# Reshaping an antibody against a bacterial head-tail adaptor protein

Our target was a bacterial head-tail adaptor protein: MSIKLNHFIELFRVEQETDPDGFPVERDVFLASVRAYREDRYGSETWKNRSLFSTATTLFRIRRVPGITLDTRCVVVTEDGRHNILSVEDIRRKGLYWEILAERVDTEGVVKDG

And here is the antibody Fv we started from: VH: QVQLQQSGAELVKPGASVKLSCKASGYTFTDFTLYWVKQRPGQGLEWIGEIETNSGYTNFNEKFKSKATLTVDKSSSTAYMQLSSLTSEDSAVYYCTRKFFLAYWGQGTLVTVSA VL: DIQMTQSPASLSVSVGETVTITCRASENINNQLAWYQQKQGKSPQLLVYAADALADGVPSRFSGSGSGTQYSLKINSLQSEDFGSYYCQHRKSSSLTFGGGTKLEIK

The two are predicted to dock like this:
């Protein structure tokens, strides 16, 4: 089954840094820009009722990117906003594609539906 | 519509400082890093630095570390760049641009350093 | 830091010709390269990103290609609105670098 990779996304890892005054600050470390399949989960009232298990708002699927590691410390940035990665799975354990479940967020840390 | 509106042209004297602004609209300001780019007349584009609008983290081209200071005001969705100890080498157009593949650019601010 | 060497610095061509501009990186940049067009007096505009992806609204006569350290922008059947300057750009986690630019002029 071919995967339609008709969106573009940027991938970052969030790292903890120390500013010159010794206080912690977060830094977005760029990993890659890639094509992706994207599926938004609008109408997620069912998912919110089931969200005792998941808060995902968006699914991405990408070809595996050699030399990088994706995990929950990472974020996906699209033209419309920032998404926290909730999980990354190897599709069918074949090592070719990653499936990313992500949660849209805003400046106040609240999940943003959009 | 994503828009980056930059402050107006500046005419300044050598040795002075100037503070340029870049007001963002049409998107969630803290979702995207802003970049600053210099272009001298008839010359190419040169990256000055970047600021992560949520955290305030800055990263600079080494050439500009002592020249430029970047800040943001989240409440007004505005980024600022202060240029210090101006010389004629600082006469240029300065652009702000947004991270997602640098697809969105401000209109530029002309800074002219003249005695 | 990664250096981007763009060539040619300028090019004088006629409408209808095919143009190729190249950008060489000092190390492998894994297709993390973009191309911008800047018309006289205007802000740069994104043409291509991720080496070969056309930005929305960019005519199909533009194409990007390359891998590793060598990348190209090709303009087929040049139009009068295509004259201006072109820049390649690479971003790494700690730096962002533009090529020196290519000025495309009417012959």

Numbering runs sequentially along each chain. I'll mark antibody residues VH or VL, and all others belong to the target.

The site lay mostly on strands, including F8 to E10 and V25 to D28, beside a loop carrying the acidic E79 and D80. At its centre, VH F100 in CDR-H3 rested against F8, I9, E10, V77, T78 and E79. Bear in mind that every structure and binding effect here was a model's informed guess, and nothing was measured.

## VH F32L with VL Y49V/D52F/S93T

With VH F32L and VL Y49V/D52F/S93T, predicted binding weakened greatly relative to the starting design, our baseline. VH F32 in CDR-H1 had covered V77 and G81, and framework residue VL Y49 had leaned on F8. VL D52 had grazed R35, while VL S93 made a backbone hydrogen bond to R27. Losing two aromatic contacts may have hurt, but the variant gave no reliable pose to inspect.

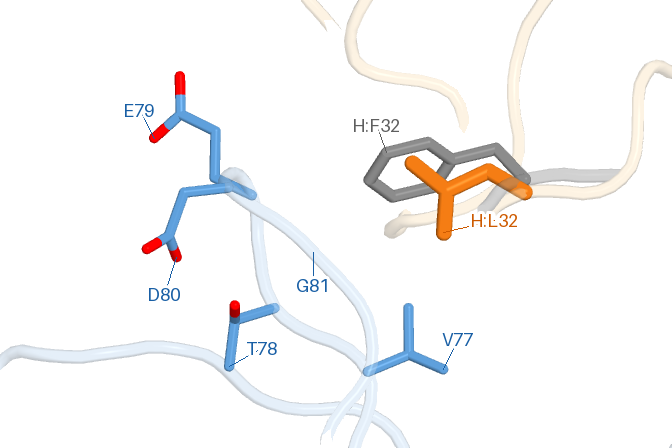
VH F32L is shown with the old side chain gray, the new one orange, and target residues V77 to G81 blue. Each close-up shows one of several predicted models, with close polar atoms joined by dashes; some don't hold up in repeat predictions, and the text doesn't count them.

## VH E52W/F100I/F101N

VH E52W/F100I/F101N badly underperformed the baseline in the prediction. VH E52 in CDR-H2 had touched R27 and D28, VH F100 had filled the centre, and VH F101 had lain against F8 and S33. No trustworthy complex emerged, perhaps because the smaller CDR-H3 side chains could not cover what two rings had.

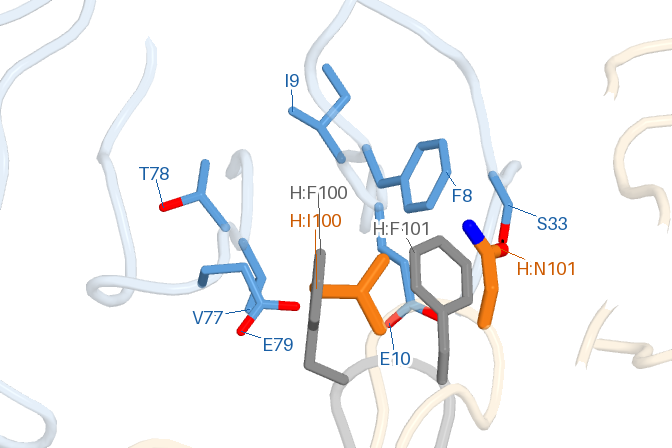
VH F100I/F101N appears beside target F8 to E10, S33 and V77 to E79.

## VH E52D with VL Y49F/R91S/S93D

Consider VH E52D with VL Y49F/R91S/S93D, which worsened predicted binding. VH E52 had sat close to the like-charged D28, and aspartate kept that charge. In CDR-L3, VL R91 had reached F12 and F30, a long way for a serine. With the new pose uncertain, I can't separate these changes from the other two.

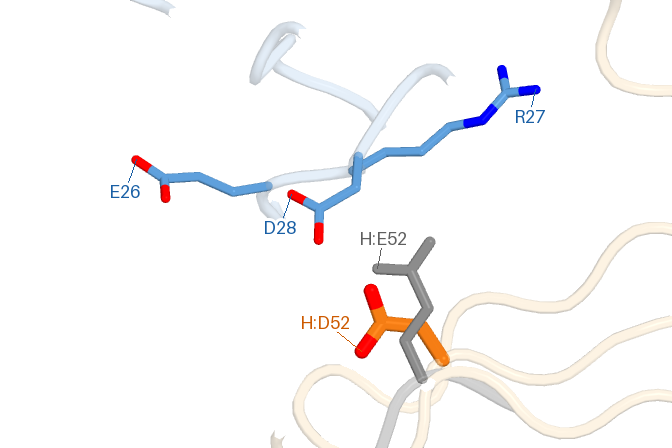
VH E52D is drawn with target E26, R27 and D28.

## VH K99I with VL Q32D/D52F

For the VH K99I and VL Q32D/D52F variant, predicted affinity fell sharply. VH K99 in CDR-H3 had formed a salt bridge with D28 and touched E10 and F12. VL Q32 in CDR-L1 had met A32 and hydrogen-bonded to the S33 backbone. The variant could not be placed with confidence, so the cause stayed open.

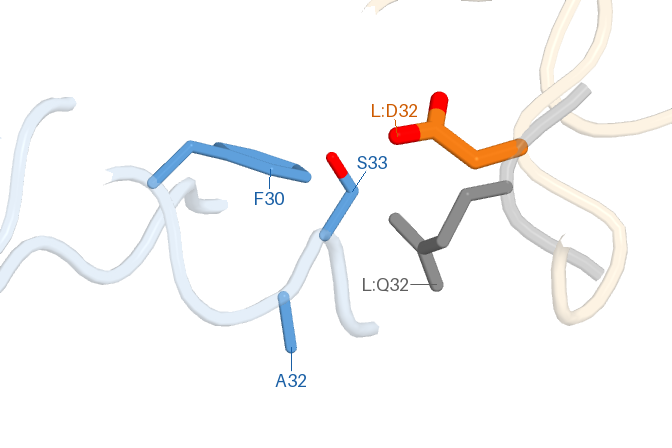
VL Q32D is seen with target F30, A32 and S33.

## VH D31G/F100P with VL S93Y/S94G

VH D31G/F100P with VL S93Y/S94G left modelled binding much weaker. VH D31 in CDR-H1 had rested on G81 and R82, and both VL serines had been near R27. There was no dependable pose, but proline at VH 100 removed the central aromatic ring and may also have bent the loop.

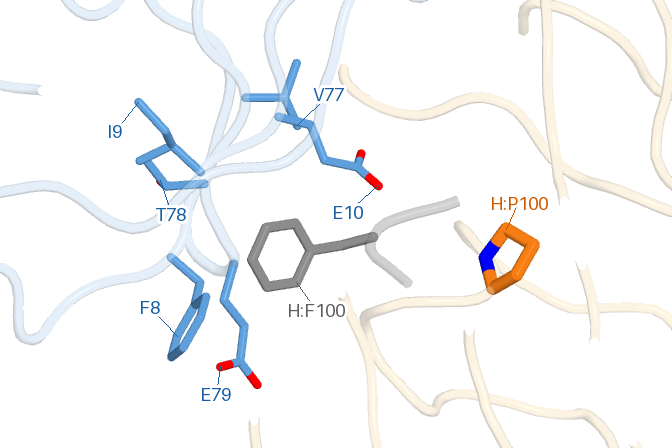
VH F100P is laid onto the earlier pose, beside target F8 to E10 and V77 to E79.

## VH E52Q/F101Y with VL Q32Y/R91H

VH E52Q/F101Y with VL Q32Y/R91H far outperformed the baseline in predicted binding, and all four mutations were carried forward. VH Q52 kept the hydrogen bond to the D28 backbone while shedding the negative charge, which plausibly relieved repulsion. VH Y101 stayed on F8 and hydrogen-bonded to S33, giving up a backbone bond to E10. VL Y32 preserved the bond to the S33 backbone and extended its packing to F30. Tyrosine seemed to suit this patch, where aromatic surfaces lay beside polar partners.

VL H91, meanwhile, only brushed F30 and S33. Elsewhere, VH D31 gained a salt bridge with R104, and some packing on T107, E17 and E10 disappeared. Because the mutations arrived together, none can take the credit alone.

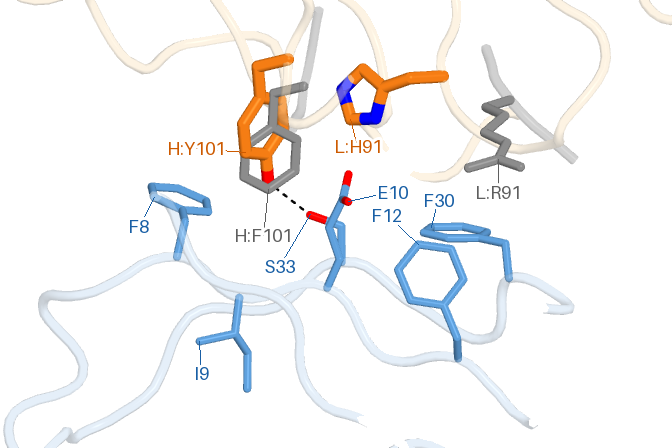
VH F101Y and VL R91H appear with target F8 to E10, F12, F30 and S33.

## VH T28S/Y57F/F100R

Now take VH T28S/Y57F/F100R, which made computed binding far worse than the new baseline. The pose shifted, and VH R100 touched only F30, away from the central patch. I suspect a flexible, charged side chain was a poor substitute for the ring. VH F57 in CDR-H2 lost the tyrosine's hydrogen bond to R27 and its contact with V25. A new bond from VH S28 to T107 evidently did not compensate.

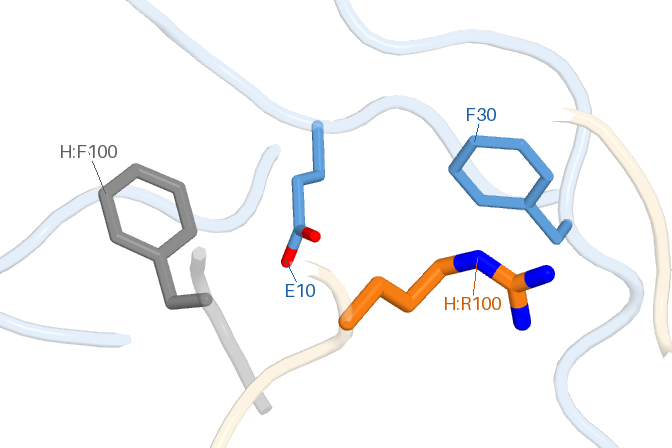
VH F100R is shown near target E10 and F30, with the old binder laid onto the new pose.

## VH D31S/S55A/Y57N/F100L

For VH D31S/S55A/Y57N/F100L, expected affinity dropped steeply. In the baseline, VH D31 had paired with R104, VH S55 had bonded to the E26 backbone, and VH Y57 had lain along V25 and R27. Changing all three along with the central VH F100 probably removed too much support, and no convincing pose remained.

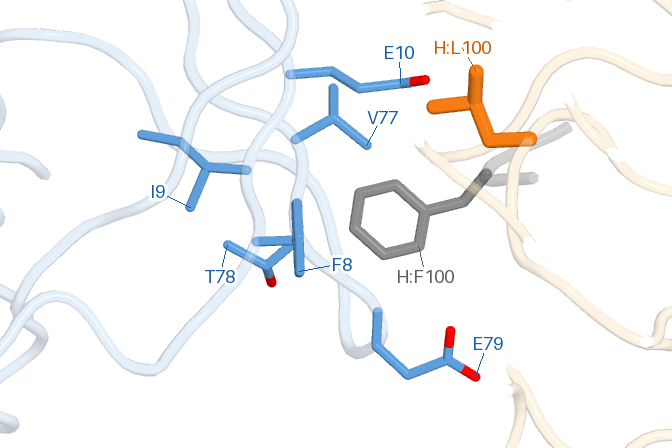
VH F100L is overlaid on the earlier pose, among target F8 to E10 and V77 to E79.

## VH K99S/A103L with VL N30L

With VH K99S/A103L and VL N30L, predicted binding improved, and this variant became the baseline. VH K99, by then bridging to E10 and touching F12, gave way to a serine with no stable target contact. VH L103 in CDR-H3 just reached E79, and VL position 30 made no lasting contact before or after. The contacts don't explain this gain, though the lysine's salt bridge was evidently dispensable here.

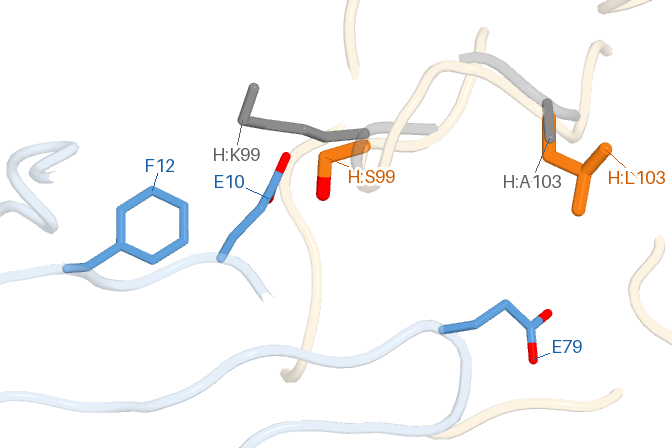
VH K99S/A103L is drawn with target E10, F12 and E79.

## VH D31L/F32L/F100L

VH D31L/F32L/F100L fell far short of that baseline in the prediction. In a shifted pose, VH L31 still lay on the target loop but could not form the salt bridge with R104. VH L32 made only glancing contacts where the ring had covered V77 and E79 to G81, and VH L100 lost V77 and T78. Hydrophobic character alone apparently could not replace shape and charge.

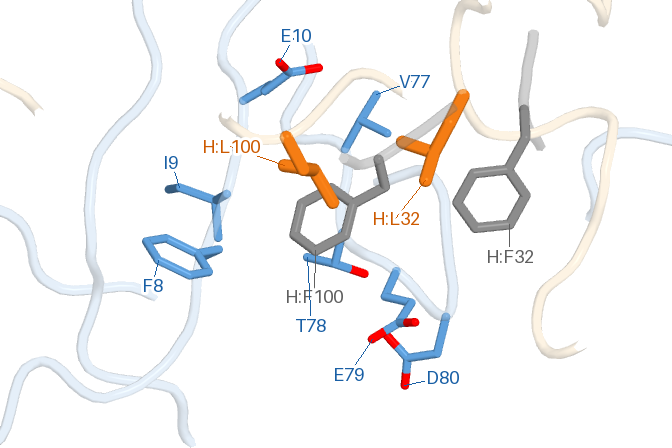
VH F32L/F100L appears with target F8 to E10 and V77 to D80.

## VH D31S/F32E/N54T/S55V

Consider VH D31S/F32E/N54T/S55V, which greatly worsened modelled binding. VH N54 had only skimmed D28 and R82, but VH D31 and VH S55 had made polar links to R104 and E26, respectively. Glutamate at VH 32 would have put a negative charge near E79 and D80, although without a credible pose that repulsion is an inference.

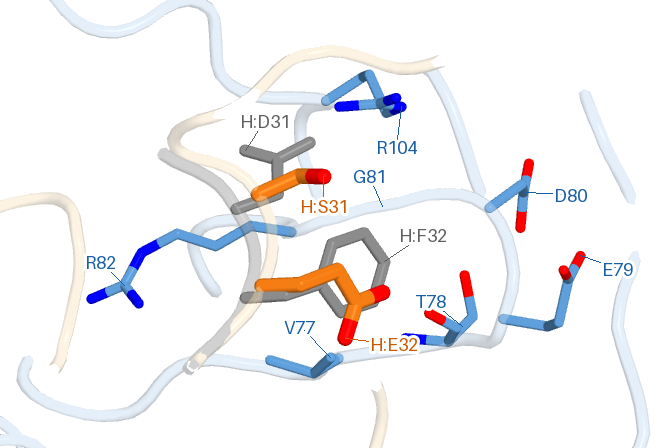
VH D31S/F32E is laid onto the earlier pose, with target V77 to R82 and R104.

## VH F32L with VL A50V/K92M

For VH F32L with VL A50V/K92M, predicted affinity fell a long way. VL V50 in CDR-L2 kept the contact with F8, and VL M92 in CDR-L3 sat more fully on F30 than the lysine had. VH L32, however, merely grazed V77 to E79. That makes the missing ring my leading suspect, though the VL mutations may have contributed.

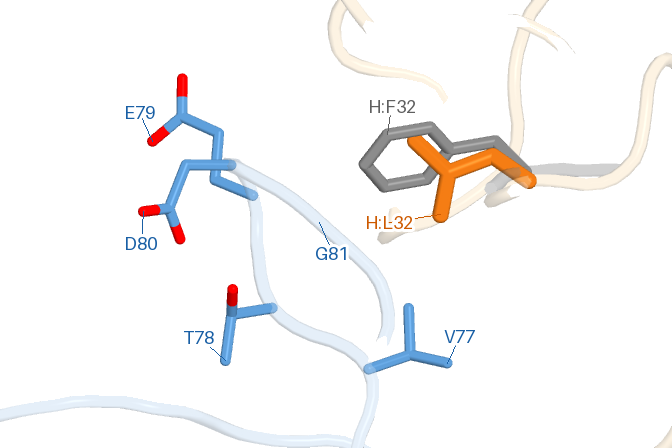
VH F32L is seen beside target V77 to G81.

## VH Q52H/F100K with VL K92F

VH Q52H/F100K with VL K92F severely weakened computed binding. VH Q52 had bonded to the D28 backbone, whereas VL K92 had hardly met F30. No reliable pose emerged, but lysine at VH 100, like arginine earlier, offered charge where a broad, nonpolar face had seemed to fit.

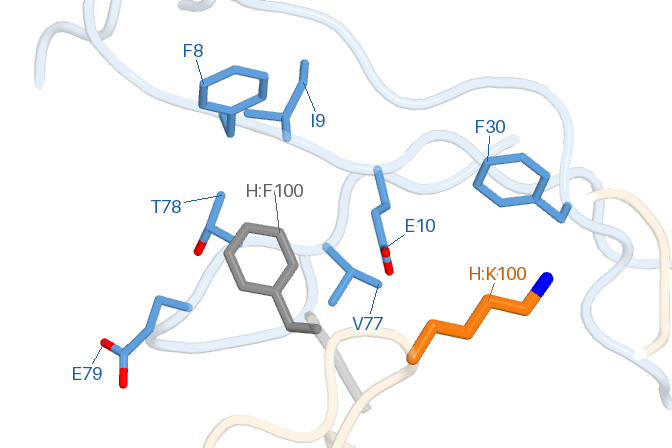
VH F100K is overlaid on the earlier pose, with target F8 to E10, F30 and V77 to E79.

## VH D31P/Y57E/Y101D

VH D31P/Y57E/Y101D was predicted to underperform the baseline by a wide margin. Each VH loop had offered a hold: VH D31 on R82 and R104, VH Y57 on V25 and R27, and VH Y101 on F8 and S33. The pose was unresolved, but trading rings for carboxylates plausibly suited this already acid-rich site poorly.

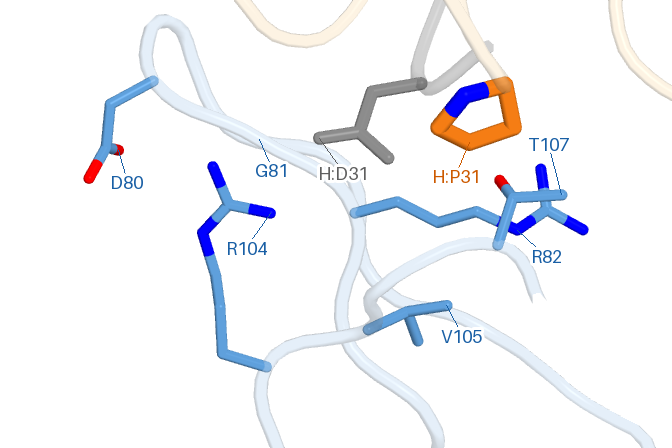
VH D31P is laid onto the earlier pose, near target D80 to R82, R104, V105 and T107.

## VH D31W/F32I/R98K with VL A53W

Take VH D31W/F32I/R98K with VL A53W, which made expected binding much worse. VH R98 in CDR-H3 had held E79 through a salt bridge and a bond to its backbone, alongside the loop contacts of VH D31 and VH F32. VL A53 had sat against F8. The tryptophans may have crowded the interface, but there was no secure pose in which to check.

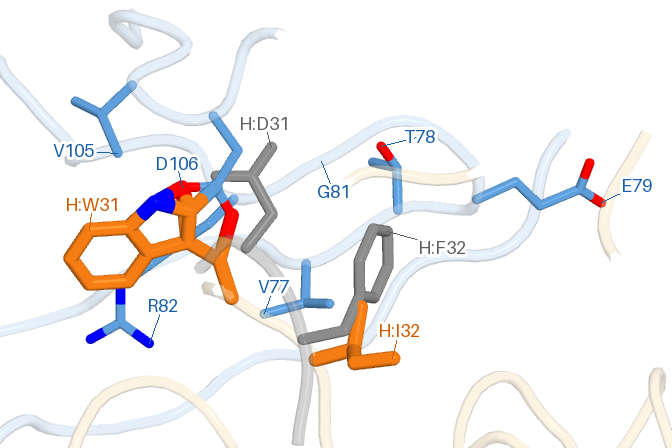
VH D31W/F32I is drawn with target V77 to E79, G81, R82, V105 and D106.

## VH T30L/F32H/R98N with VL Y49I

For VH T30L/F32H/R98N with VL Y49I, modelled affinity plunged. VH T30 had hydrogen-bonded to T107, VH F32 and VH R98 had gripped the acidic loop, and VL Y49 had covered F8. A looser grip on that loop is one reading, though the variant's placement remained uncertain.

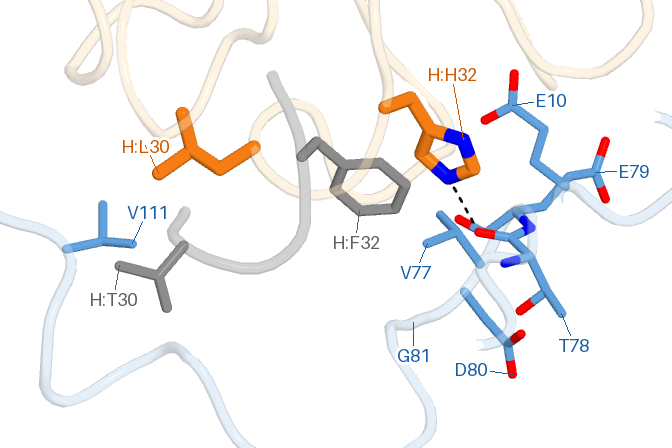
VH T30L/F32H appears with target E10, V77 to G81 and V111.

## VH S55H/F100Y with VL Y32F/Y49R

With VH S55H/F100Y and VL Y32F/Y49R, predicted binding weakened relative to the baseline. VH Y100 gained a hydrogen bond to the F8 backbone but lost I9 and V77. VH H55 exchanged a bond to the E26 backbone for one to D28. VL F32 lacked the hydroxyl and lost the bond to the S33 backbone, while VL R49 still touched F8. VH R98 also lost its bond to the E79 backbone. The new contacts apparently did not repay the losses.

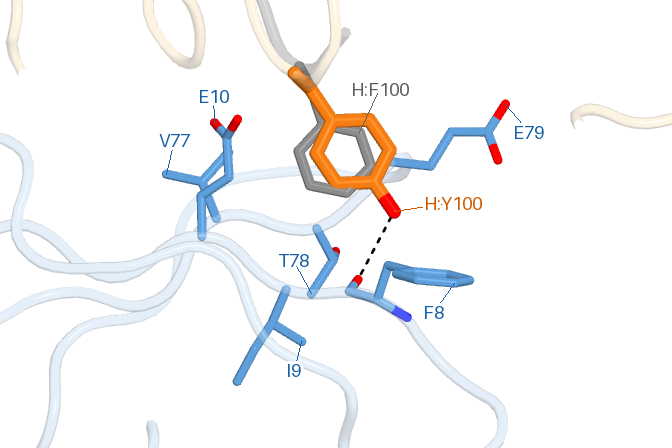
VH F100Y is shown among target F8 to E10 and V77 to E79.

## The resulting design and what the target wanted

The best design carried VH E52Q/K99S/F101Y/A103L and VL N30L/Q32Y/R91H. It was predicted to bind far better than the start, with a confidently modelled interface.

Here is its sequence: VH: QVQLQQSGAELVKPGASVKLSCKASGYTFTDFTLYWVKQRPGQGLEWIGEIQTNSGYTNFNEKFKSKATLTVDKSSSTAYMQLSSLTSEDSAVYYCTRSFYLLYWGQGTLVTVSA VL: DIQMTQSPASLSVSVGETVTITCRASENILNYLAWYQQKQGKSPQLLVYAADALADGVPSRFSGSGSGTQYSLKINSLQSEDFGSYYCQHHKSSSLTFGGGTKLEIK

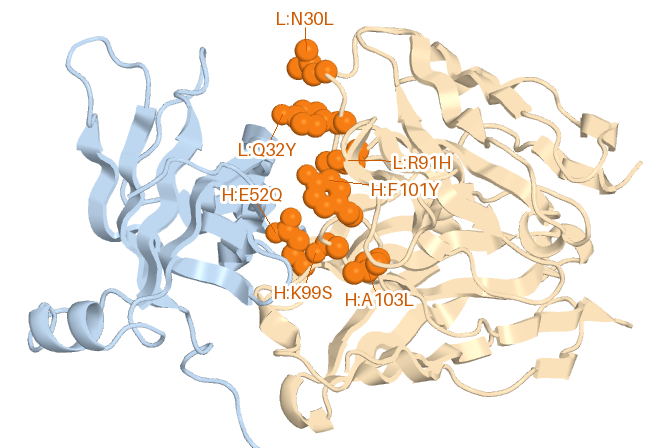
The whole complex shows the target in pale blue and the binder in pale orange, with side chains changed from the start as orange spheres.

So what should you take home, remembering that mutations always came in groups? Above all, the predictions favored phenylalanine at VH 100, spanning F8 to E10 and V77 to E79, and at VH 32, against the acidic loop. Every variant that replaced either one lost ground.

Around those rings, they favored matched charges, with VH D31 facing R104 and VH R98 facing E79. Along V25 to D28, they favored neutral hydrogen-bonding side chains: VH Q52, VH S55 and VH Y57. Near F8, F30 and S33, they favored tyrosines at VH 101 and VL 32, with VL Y49 also covering F8.

They argued against aliphatic or charged replacements for the two phenylalanines, against an acid facing D28, and against giving up broad packing for an extra hydrogen bond.